# Reading a binder interface on a DUF2513 protein

A phenylalanine on a β-strand presents its flat, hydrophobic ring at this site, in the company of a histidine, another phenylalanine and the surrounding loops. It belongs to our target, a DUF2513 domain-containing protein from Betaproteobacteria. The binder is a helical miniprotein of 85 residues.

Target sequence: MKRDFDLIRIILLEFESRPPSNIPLKFQHDDYDPAIINAHMTLLIEAGLLDGSTHEQINGPKFAFPIGLTWEGHDFLDSIKDPTLWEKAKKNVITPAGGVAFSVLKDWAVSEAKRHLGLP

Starting binder: SAEAARLEREAREALREMAAEIARLKKAKGKSKKEKKKLRLLKRLRRNLRFYMKLFNSDDPDFQSADFFQLIRNQIADGKQVLAM

Modelled complex:
């Protein structure tokens, strides 16, 4: 499965809007298959962007129980939260590269935000 | 509902069987590689199914969905498969 960065951004935004909770979020979205959503939740927990647990199945994929954003998850979201920066990231970084490492996207977003604000 | 009640009964039964087999395997001396694997899988499955049943028995309607019930059914089936190892 290829990572869908639009879905990732949607998920992180949902968690940011949510009050603190120790109950896992059951996230649904009309445009995405529940299996794809669960796979992304699993990846986000394993990458340290979401707090929560993943549970192995013998005859199936891992199942995710995400609870909230980690500090690193907030940092990543902040770097792509602005819609203008996000569209630039997709057009100029993600799409041409056919995907991108998390650290590269974050570094680009920080540099782009500085340039947009007139900072060196 | 009748489906929810049946699922709870099946899950409680599976949990009881897994707990009994875990206790038996813990007492065994000189466990084979297969028995050590069975014990590890049963401990994980029991822990996970207990967690799901806590959510199932909560008042949160988000954990009364068909998808969540199917997850519980799958974990019960996995438990039965490992018990038969």
């Amino acid at each position: 499965m290829k990572r869908d960065f639009d879905l990732i951004r949607i998920i992180l935004l949902e968690f940011e809007s949510r009050p603190p909770s120790n109950i896992p979020l059951k996230f649904q979205h009309d445009d995405y298959d529940p299996a794809i959503i669960n796979a992304h939740m699993t990846l986000l927990i394993e990458a340290g962007l979401l707090d929560g647990s993943t549970h192995e199945q013998i005859n199936g994929p891992k199942f995710a129980f995400p609870i909230g954003l980690t500090w690193e998850g907030h940092d990543f979201l902040d770097s792509i939260k602005d819609p203008t920066l996000w569209e630039k990231a997709k057009k100029n970084v993600i799409t041409p590269a056919g995907g991108v490492a998390f650290s590269v996207l974050k570094d680009w977003a920080v540099s782009e935000a500085k340039r947009h604000l007139g900072l060196p | 509902s009748a489906e929810a009640a049946r699922l709870e009964r099946e899950a409680r039964e599976a949990l009881r069987e897994m707990a009994a087999e875990i206790a038996r395997l813990k007492k065994a001396k000189g466990k084979s590689k297969k028995e050590k694997k069975k014990l590890r899988l049963l401990k994980r499955l029991r822990r996970n199914l207990r967690f799901y049943m806590k959510l199932f028995n909560s008042d949160d309607p988000d954990f009364q969905s068909a998808d969540f019930f199917q997850l519980i059914r799958n974990q019960i089936a996995d438990g039965k498969q490992v018990l038969a190892m």

Every complex here is a computed model, and every binding outcome is a prediction rather than a measurement. Each trial makes substitutions in the reference, the best binder so far, and they carry forward only if the variant replaces it.

## Trial 1: Ser65Thr and Asp78His

The binder's Ser65 lies in a loop and its Asp78 in helix 3. The starting design has no reliable pose, so neither has known partners. Is the variant predicted to attach better?

No, it is predicted to attach less well. Its placement is also uncertain, so contacts cannot explain the decline.

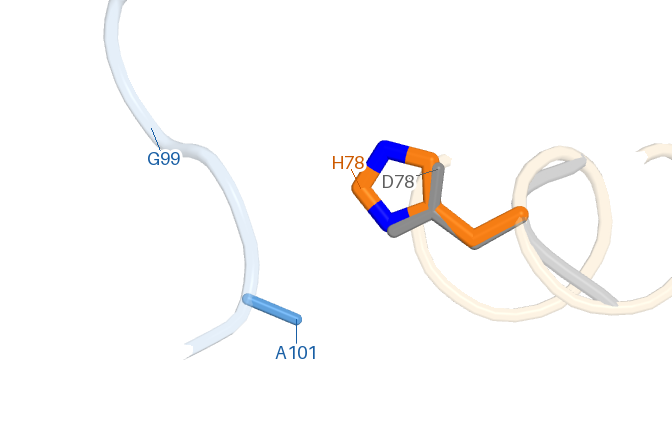
Asp78His near target Gly99 and Ala101, with the designs superposed, the old side chain gray, the new one orange and target residues blue. These views use one predicted model apiece and draw its polar contacts as dashes; some don't hold up in repeat predictions, and the text doesn't count them.

## Trial 2: Ser65Glu and Gln75Ile

Binder loop residue Ser65 takes on a negative charge, while Gln75 in helix 3 turns hydrophobic. Neither has defined contacts. How does predicted binding compare with the reference?

It is weaker. The model still cannot place the binder with confidence, and the effects of the two substitutions cannot be separated.

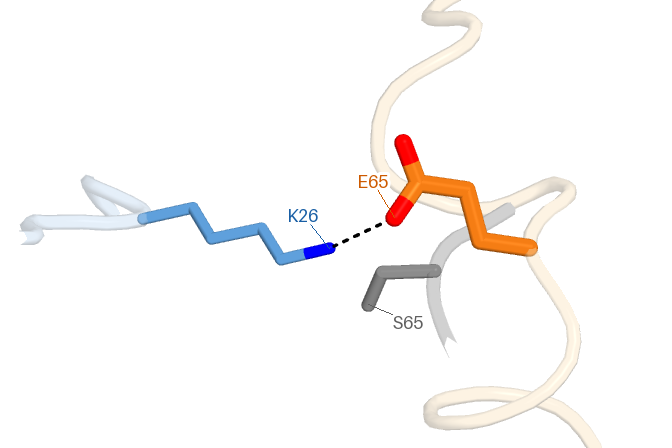
Ser65Glu with target Lys26.

## Trial 3: Phe51His

Phe51, in the binder's helix 2, has no established partner. Is a histidine here predicted to strengthen or weaken binding?

It is predicted to weaken it. Histidine's ring is smaller and more polar, so lost hydrophobic surface may matter, though there is no dependable pose to confirm this.

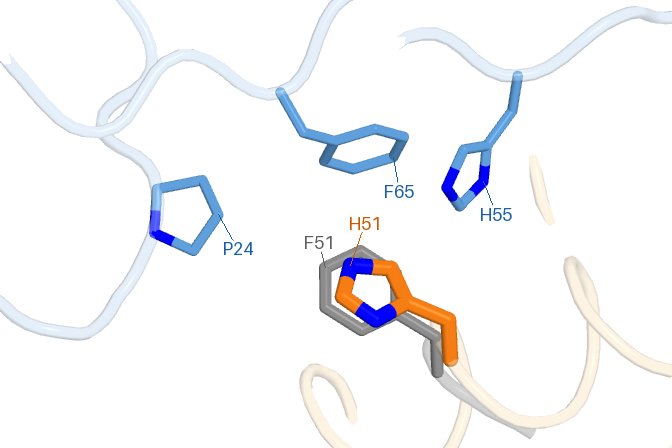
Phe51His with target Pro24, His55 and Phe65.

## Trial 4: Tyr52His

The next residue in the binder's helix 2, Tyr52, also lacks assigned contacts. Is the binder improved by Tyr52His?

It appears not; predicted binding worsens. The pose remains unsettled and offers no explanation, and the starting design is still the reference.

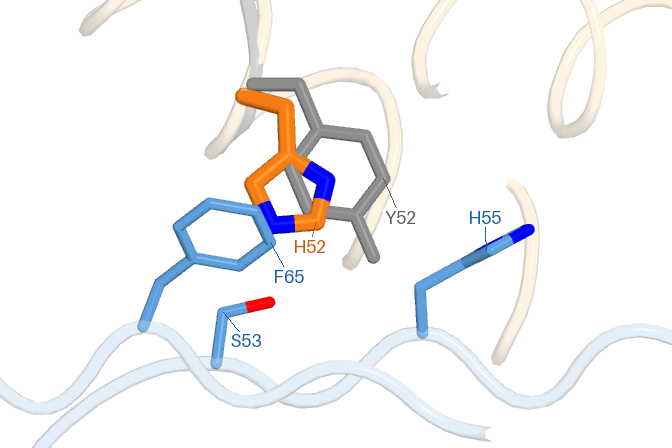
Tyr52His with target Ser53, His55 and Phe65, with the designs superposed.

## Trial 5: Leu41Asp

Leu41 is a hydrophobic residue in the binder's helix 2, with no known target contact. With a charged aspartate there, does the binder attach better in the model?

Yes, it is predicted to attach better, and Leu41Asp enters the reference. The complex now has a readable pose, yet Asp41 makes no consistent contact with the target. Any benefit is presumably indirect.

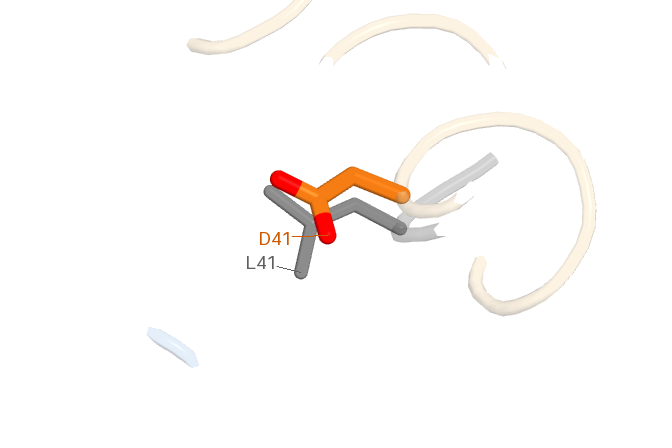
Leu41Asp, with no target residue near enough to be drawn.

## Trial 6: Phe51Asn and Phe68Val

The binder's Phe51 rests against target His55 and Phe65. Its Phe68, in helix 3, also leans on target Phe65. How does the variant fare against the reference?

It is predicted to bind far more weakly, and it loses its defined pose. Removing both rings probably leaves the target's aromatic patch poorly covered, although either substitution could bear most of the blame.

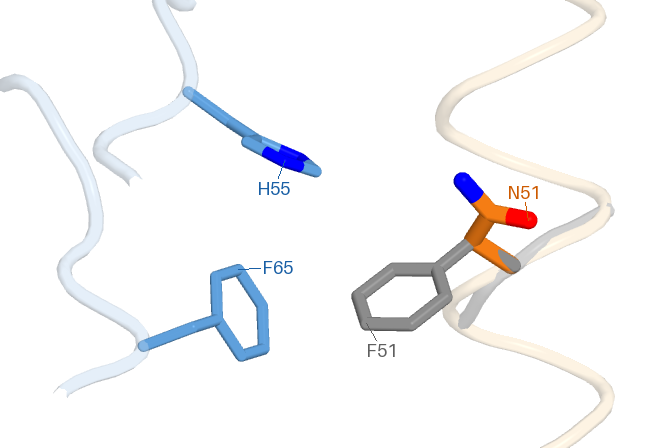
Phe51Asn with target His55 and Phe65, with the designs superposed.

## Trial 7: Phe63Met and Phe68Val

In the binder's loop, Phe63 only grazes target Ile23 and Pro24, while binder Phe68 lies against target Phe65. Should we expect these substitutions to strengthen or weaken binding?

They are predicted to weaken it greatly, leaving no trustworthy pose. Phe68Val is shared with trial 6, and valine is short and poorly suited to helices. That makes it a suspect, but it is never tested alone.

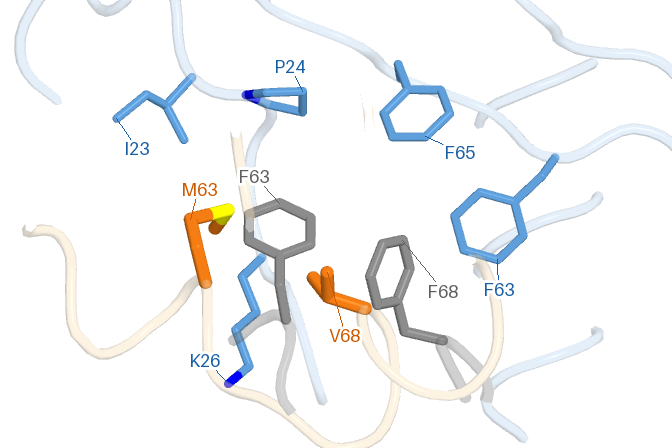
Phe63Met and Phe68Val with target Ile23, Pro24, Lys26, Phe63 and Phe65.

## Trial 8: Asp78Leu and Gln81Val

From helix 3, binder Asp78 hydrogen-bonds to the backbone of target Ile58 and Asn59, rests on Ile58 and forms a further hydrogen bond with Asn59. Binder Gln81 also hydrogen-bonds to Asn59. Do these substitutions improve the binder?

It appears not; predicted binding worsens sharply and the pose becomes uncertain. Leucine and valine side chains cannot form hydrogen bonds, so the pair likely removes a polar anchor on this target loop.

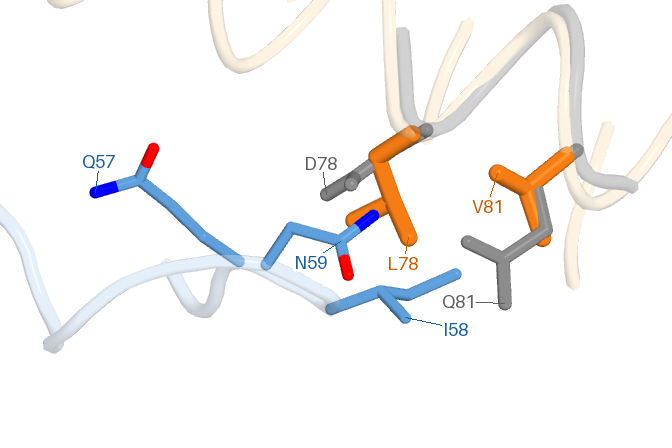
Asp78Leu and Gln81Val with target Gln57, Ile58 and Asn59, with the designs superposed.

## Trial 9: Asp60Asn and Phe68His

Binder Asp60, in the loop, has no lasting target contact, whereas binder Phe68 touches target Phe65. Is attachment predicted to be better after these substitutions?

Yes, it is, and both join the reference. Asn60 settles against target Ile23, while His68 makes no regular contact. Elsewhere, binder Asp41 reaches target Ile58, and binder Arg44 lies against target Glu56 and forms a salt bridge with it. Binder Tyr52 lets go of target His55, and binder Asp67 leaves target Pro34.

An uncharged residue may sit more comfortably beside hydrophobic Ile23, but the credit cannot be divided. Position 68 evidently need not be phenylalanine.

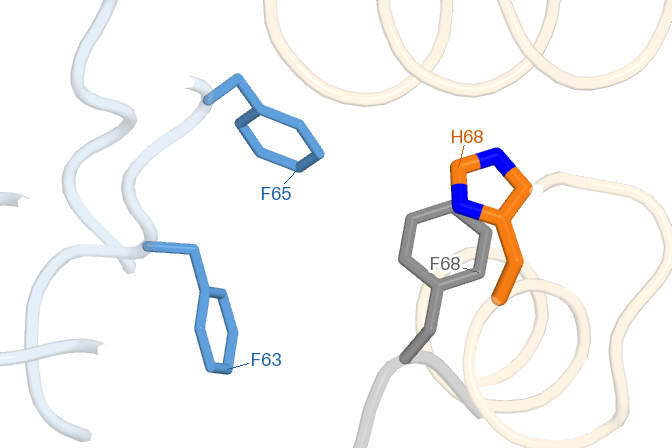
Phe68His with target Phe63 and Phe65.

## Trial 10: Leu55Ser

Leu55, in the binder's helix 2, nestles against target Pro24 and Phe65. How does the serine variant bind compared with the reference?

It is predicted to bind much more weakly, with no settled pose. Small, polar serine probably cannot fill the space that leucine occupies between these nonpolar rings.

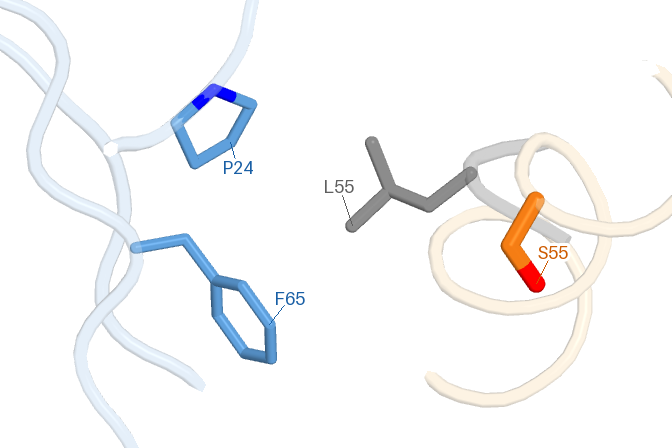
Leu55Ser with target Pro24 and Phe65, with the designs superposed.

## Trial 11: Asp41Met

Binder Asp41 now touches target Ile58. Is methionine at this helix 2 position predicted to strengthen or weaken binding?

It is predicted to weaken it. Met41 still touches Ile58, and binder Tyr52 and Leu71 gain contact with target His55 and Phe65, respectively. However, binder Leu45 comes off Ile58, while binder Arg44 loses its packing on target Glu56 and binder Asn48 its hydrogen bond to that residue's backbone.

Both leucine and methionine do worse than aspartate here, perhaps because a large hydrophobic side chain shifts how helix 2 meets the target loop.

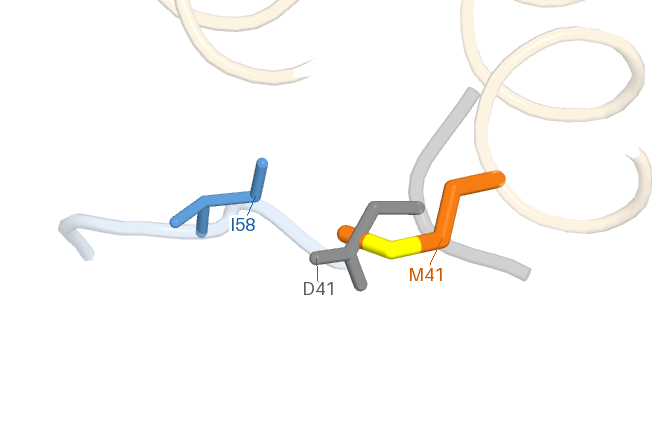
Asp41Met with target Ile58.

## Trial 12: Phe51Leu and Tyr52Phe

Binder Phe51 covers target His55 and Phe65. Beside it, Tyr52 touches target Phe65 and hydrogen-bonds to target Gln57. Is the binder improved by this pair?

It appears not; predicted binding is far worse, and the model cannot place the variant reliably. Position 51 loses its ring and position 52 its hydroxyl, and either could matter. Together with trials 3 and 6, this suggests that position 51 prefers a large aromatic side chain.

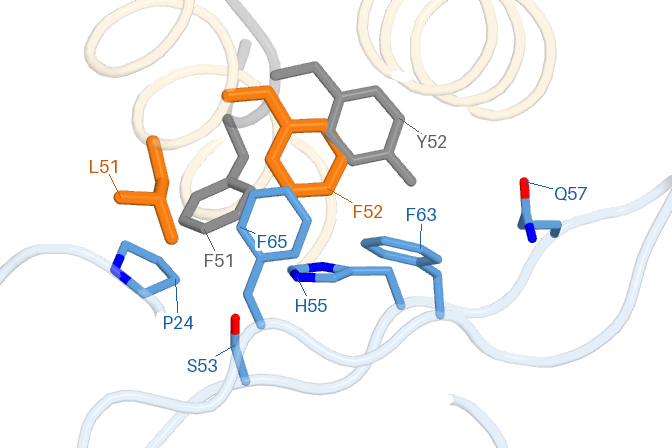
Phe51Leu and Tyr52Phe with target Pro24, Ser53, His55, Gln57, Phe63 and Phe65.

## Trial 13: Arg44Ser and Gln64Arg

Arg44, in the binder's helix 2, lies along target Glu56 and pairs with its charge. Binder Gln64, in the loop, has no stable partner. Does the variant attach better in the model?

No, it is predicted to attach less well. Ser44 only brushes Glu56 and Arg64 finds no steady partner, although binder Asp78 gains packing on target Ile58. Serine may simply be too short, but an effect of Gln64Arg cannot be excluded.

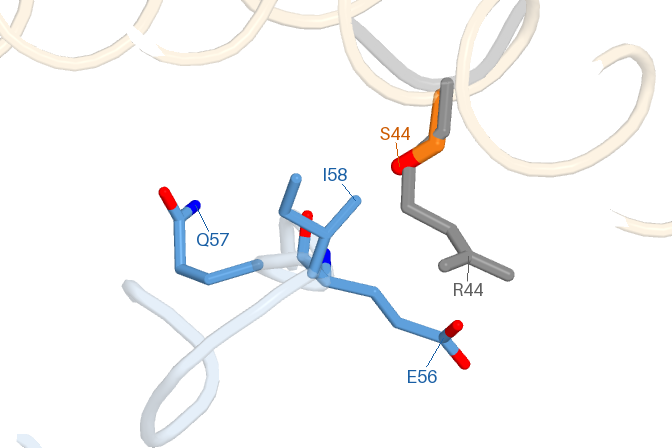
Arg44Ser with target Glu56, Gln57 and Ile58.

## Trial 14: Leu55Ile

Binder Leu55 sits against target Pro24 and Phe65, and isoleucine is its isomer. How does the variant's predicted binding compare with the reference?

It is far weaker, and the pose is no longer dependable. Isoleucine is just as hydrophobic but branches closer to the backbone. Since serine also does badly, this spot seems to need leucine's shape as well as its nonpolar character.

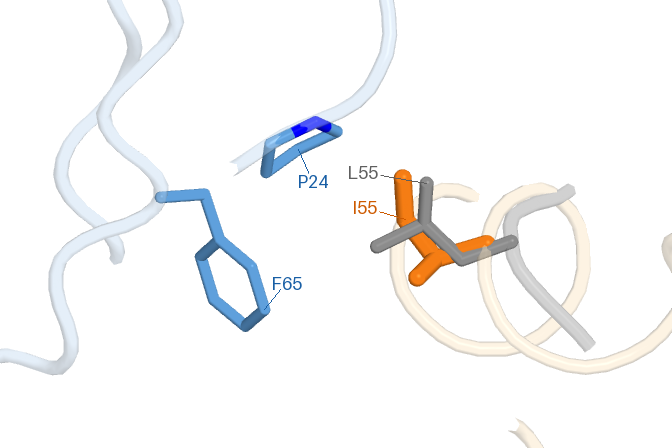
Leu55Ile with target Pro24 and Phe65, with the designs superposed.

## Trial 15: Arg44Met

Binder Arg44 packs against target Glu56 and forms a salt bridge with it. Is Arg44Met predicted to strengthen or weaken binding?

It is predicted to strengthen it, and Met44 passes into the reference. Methionine lies across target Glu56, Gln57 and Ile58. The salt bridge is gone, as are the hydrogen bonds from binder Tyr52 and Gln75 to Gln57.

Exposed salt bridges often contribute little because water competes for both charges. Taken with the serine result, this suggests that reach and packing matter more than charge at position 44.

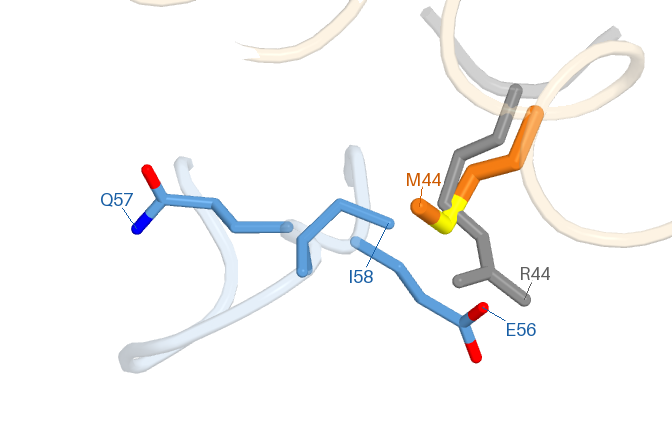
Arg44Met with target Glu56, Gln57 and Ile58.

## Trial 16: Phe51Tyr and Asp67Glu

Binder Phe51 rests on target His55 and Phe65, and Asp67 in the binder's helix 3 forms a salt bridge with target Lys26. Do these substitutions improve the binder?

It appears not; predicted binding is about the same, so the reference stands. Tyr51 keeps the same partners and Glu67 keeps the salt bridge. The pair is probably tolerated because it preserves both the large ring and the negative charge.

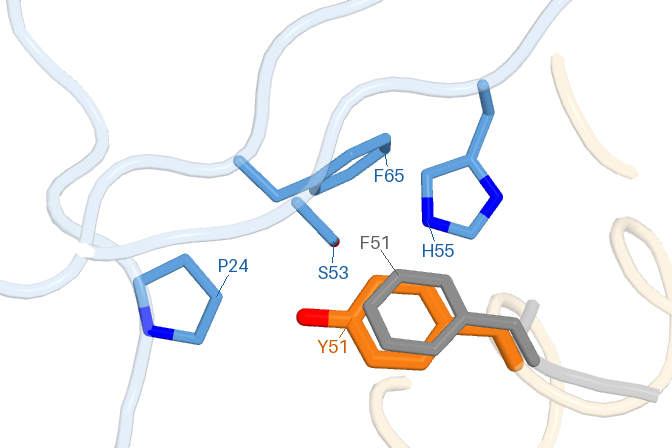
Phe51Tyr with target Pro24, Ser53, His55 and Phe65.

## Trial 17: Tyr52Gln and Ser65Asp

Binder Tyr52 now touches just target Phe65, while binder Ser65 hydrogen-bonds to target Lys26. Is the variant predicted to attach better?

Yes, it attaches better in the model, and both substitutions are kept. Gln52 hydrogen-bonds to target His55 and packs against both His55 and Phe65. Asp65 forms a salt bridge with Lys26. Binder His68 now meets target Phe65, and binder Asp78 gains hydrogen bonds to target Asn59 and the Ile58 backbone. Meanwhile, binder Asp41 leaves Ile58, and Met44 withdraws from Gln57 and Ile58.

Flexible glutamine may reach His55 in a way that suits it better than the rings tried here, and aspartate complements lysine's charge. Neither substitution is tested alone, so the gain belongs to the pair.

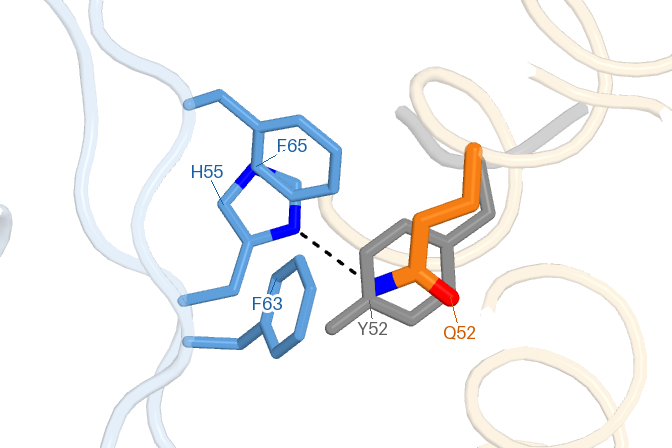
Tyr52Gln with target His55, Phe63 and Phe65.

## What this target wants from a binder

The best design carries Leu41Asp, Arg44Met, Tyr52Gln, Asp60Asn, Ser65Asp and Phe68His. It is predicted to bind far better than the start, with a confidently modeled interface.

Final binder: SAEAARLEREAREALREMAAEIARLKKAKGKSKKEKKKLRDLKMLRRNLRFQMKLFNSDNPDFQDADHFQLIRNQIADGKQVLAM

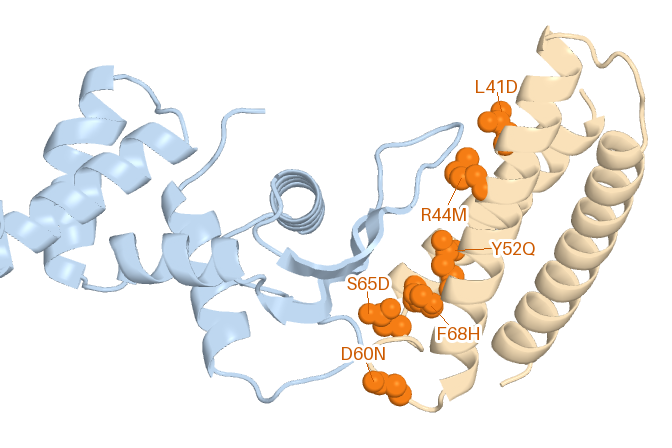
The final complex, with the target pale blue, the binder pale orange and side chains that differ from the start as orange spheres.

The predictions favor close packing around target Phe65, supplied by binder positions 51, 52, 55, 68 and 71. Position 51 suits phenylalanine or tyrosine, and position 55 suits leucine, which also covers target Pro24. Glutamine at 52 adds a hydrogen bond to target His55, histidine is accommodated at 68, and Leu71 extends the packing to target Phe63.

On one flank, the models favor an acidic partner for target Lys26, such as binder Asp65, although the variant with glutamate there and Gln75Ile did worse. Binder Asp62 holds Lys26 through a backbone hydrogen bond, and binder Phe63 rests against target Ile23, Pro24 and Lys26.

On the other flank, they favor both packing and hydrogen bonds along the target loop from Glu56 to Asn59. Binder Met44 lies on Glu56 and Asn48 bonds to its backbone, while binder Leu45 and Val82 meet Ile58. Binder Asp78 and Gln81 provide the polar grip around Asn59.

In the binder, the predictions argue against serine or isoleucine at 55, histidine at 51 or 52, and leucine or methionine in place of Asp41. On the weaker evidence of paired substitutions, they also discourage nonaromatic residues at 51, serine at 44, valine at 68, and hydrophobic replacements for Asp78 and Gln81.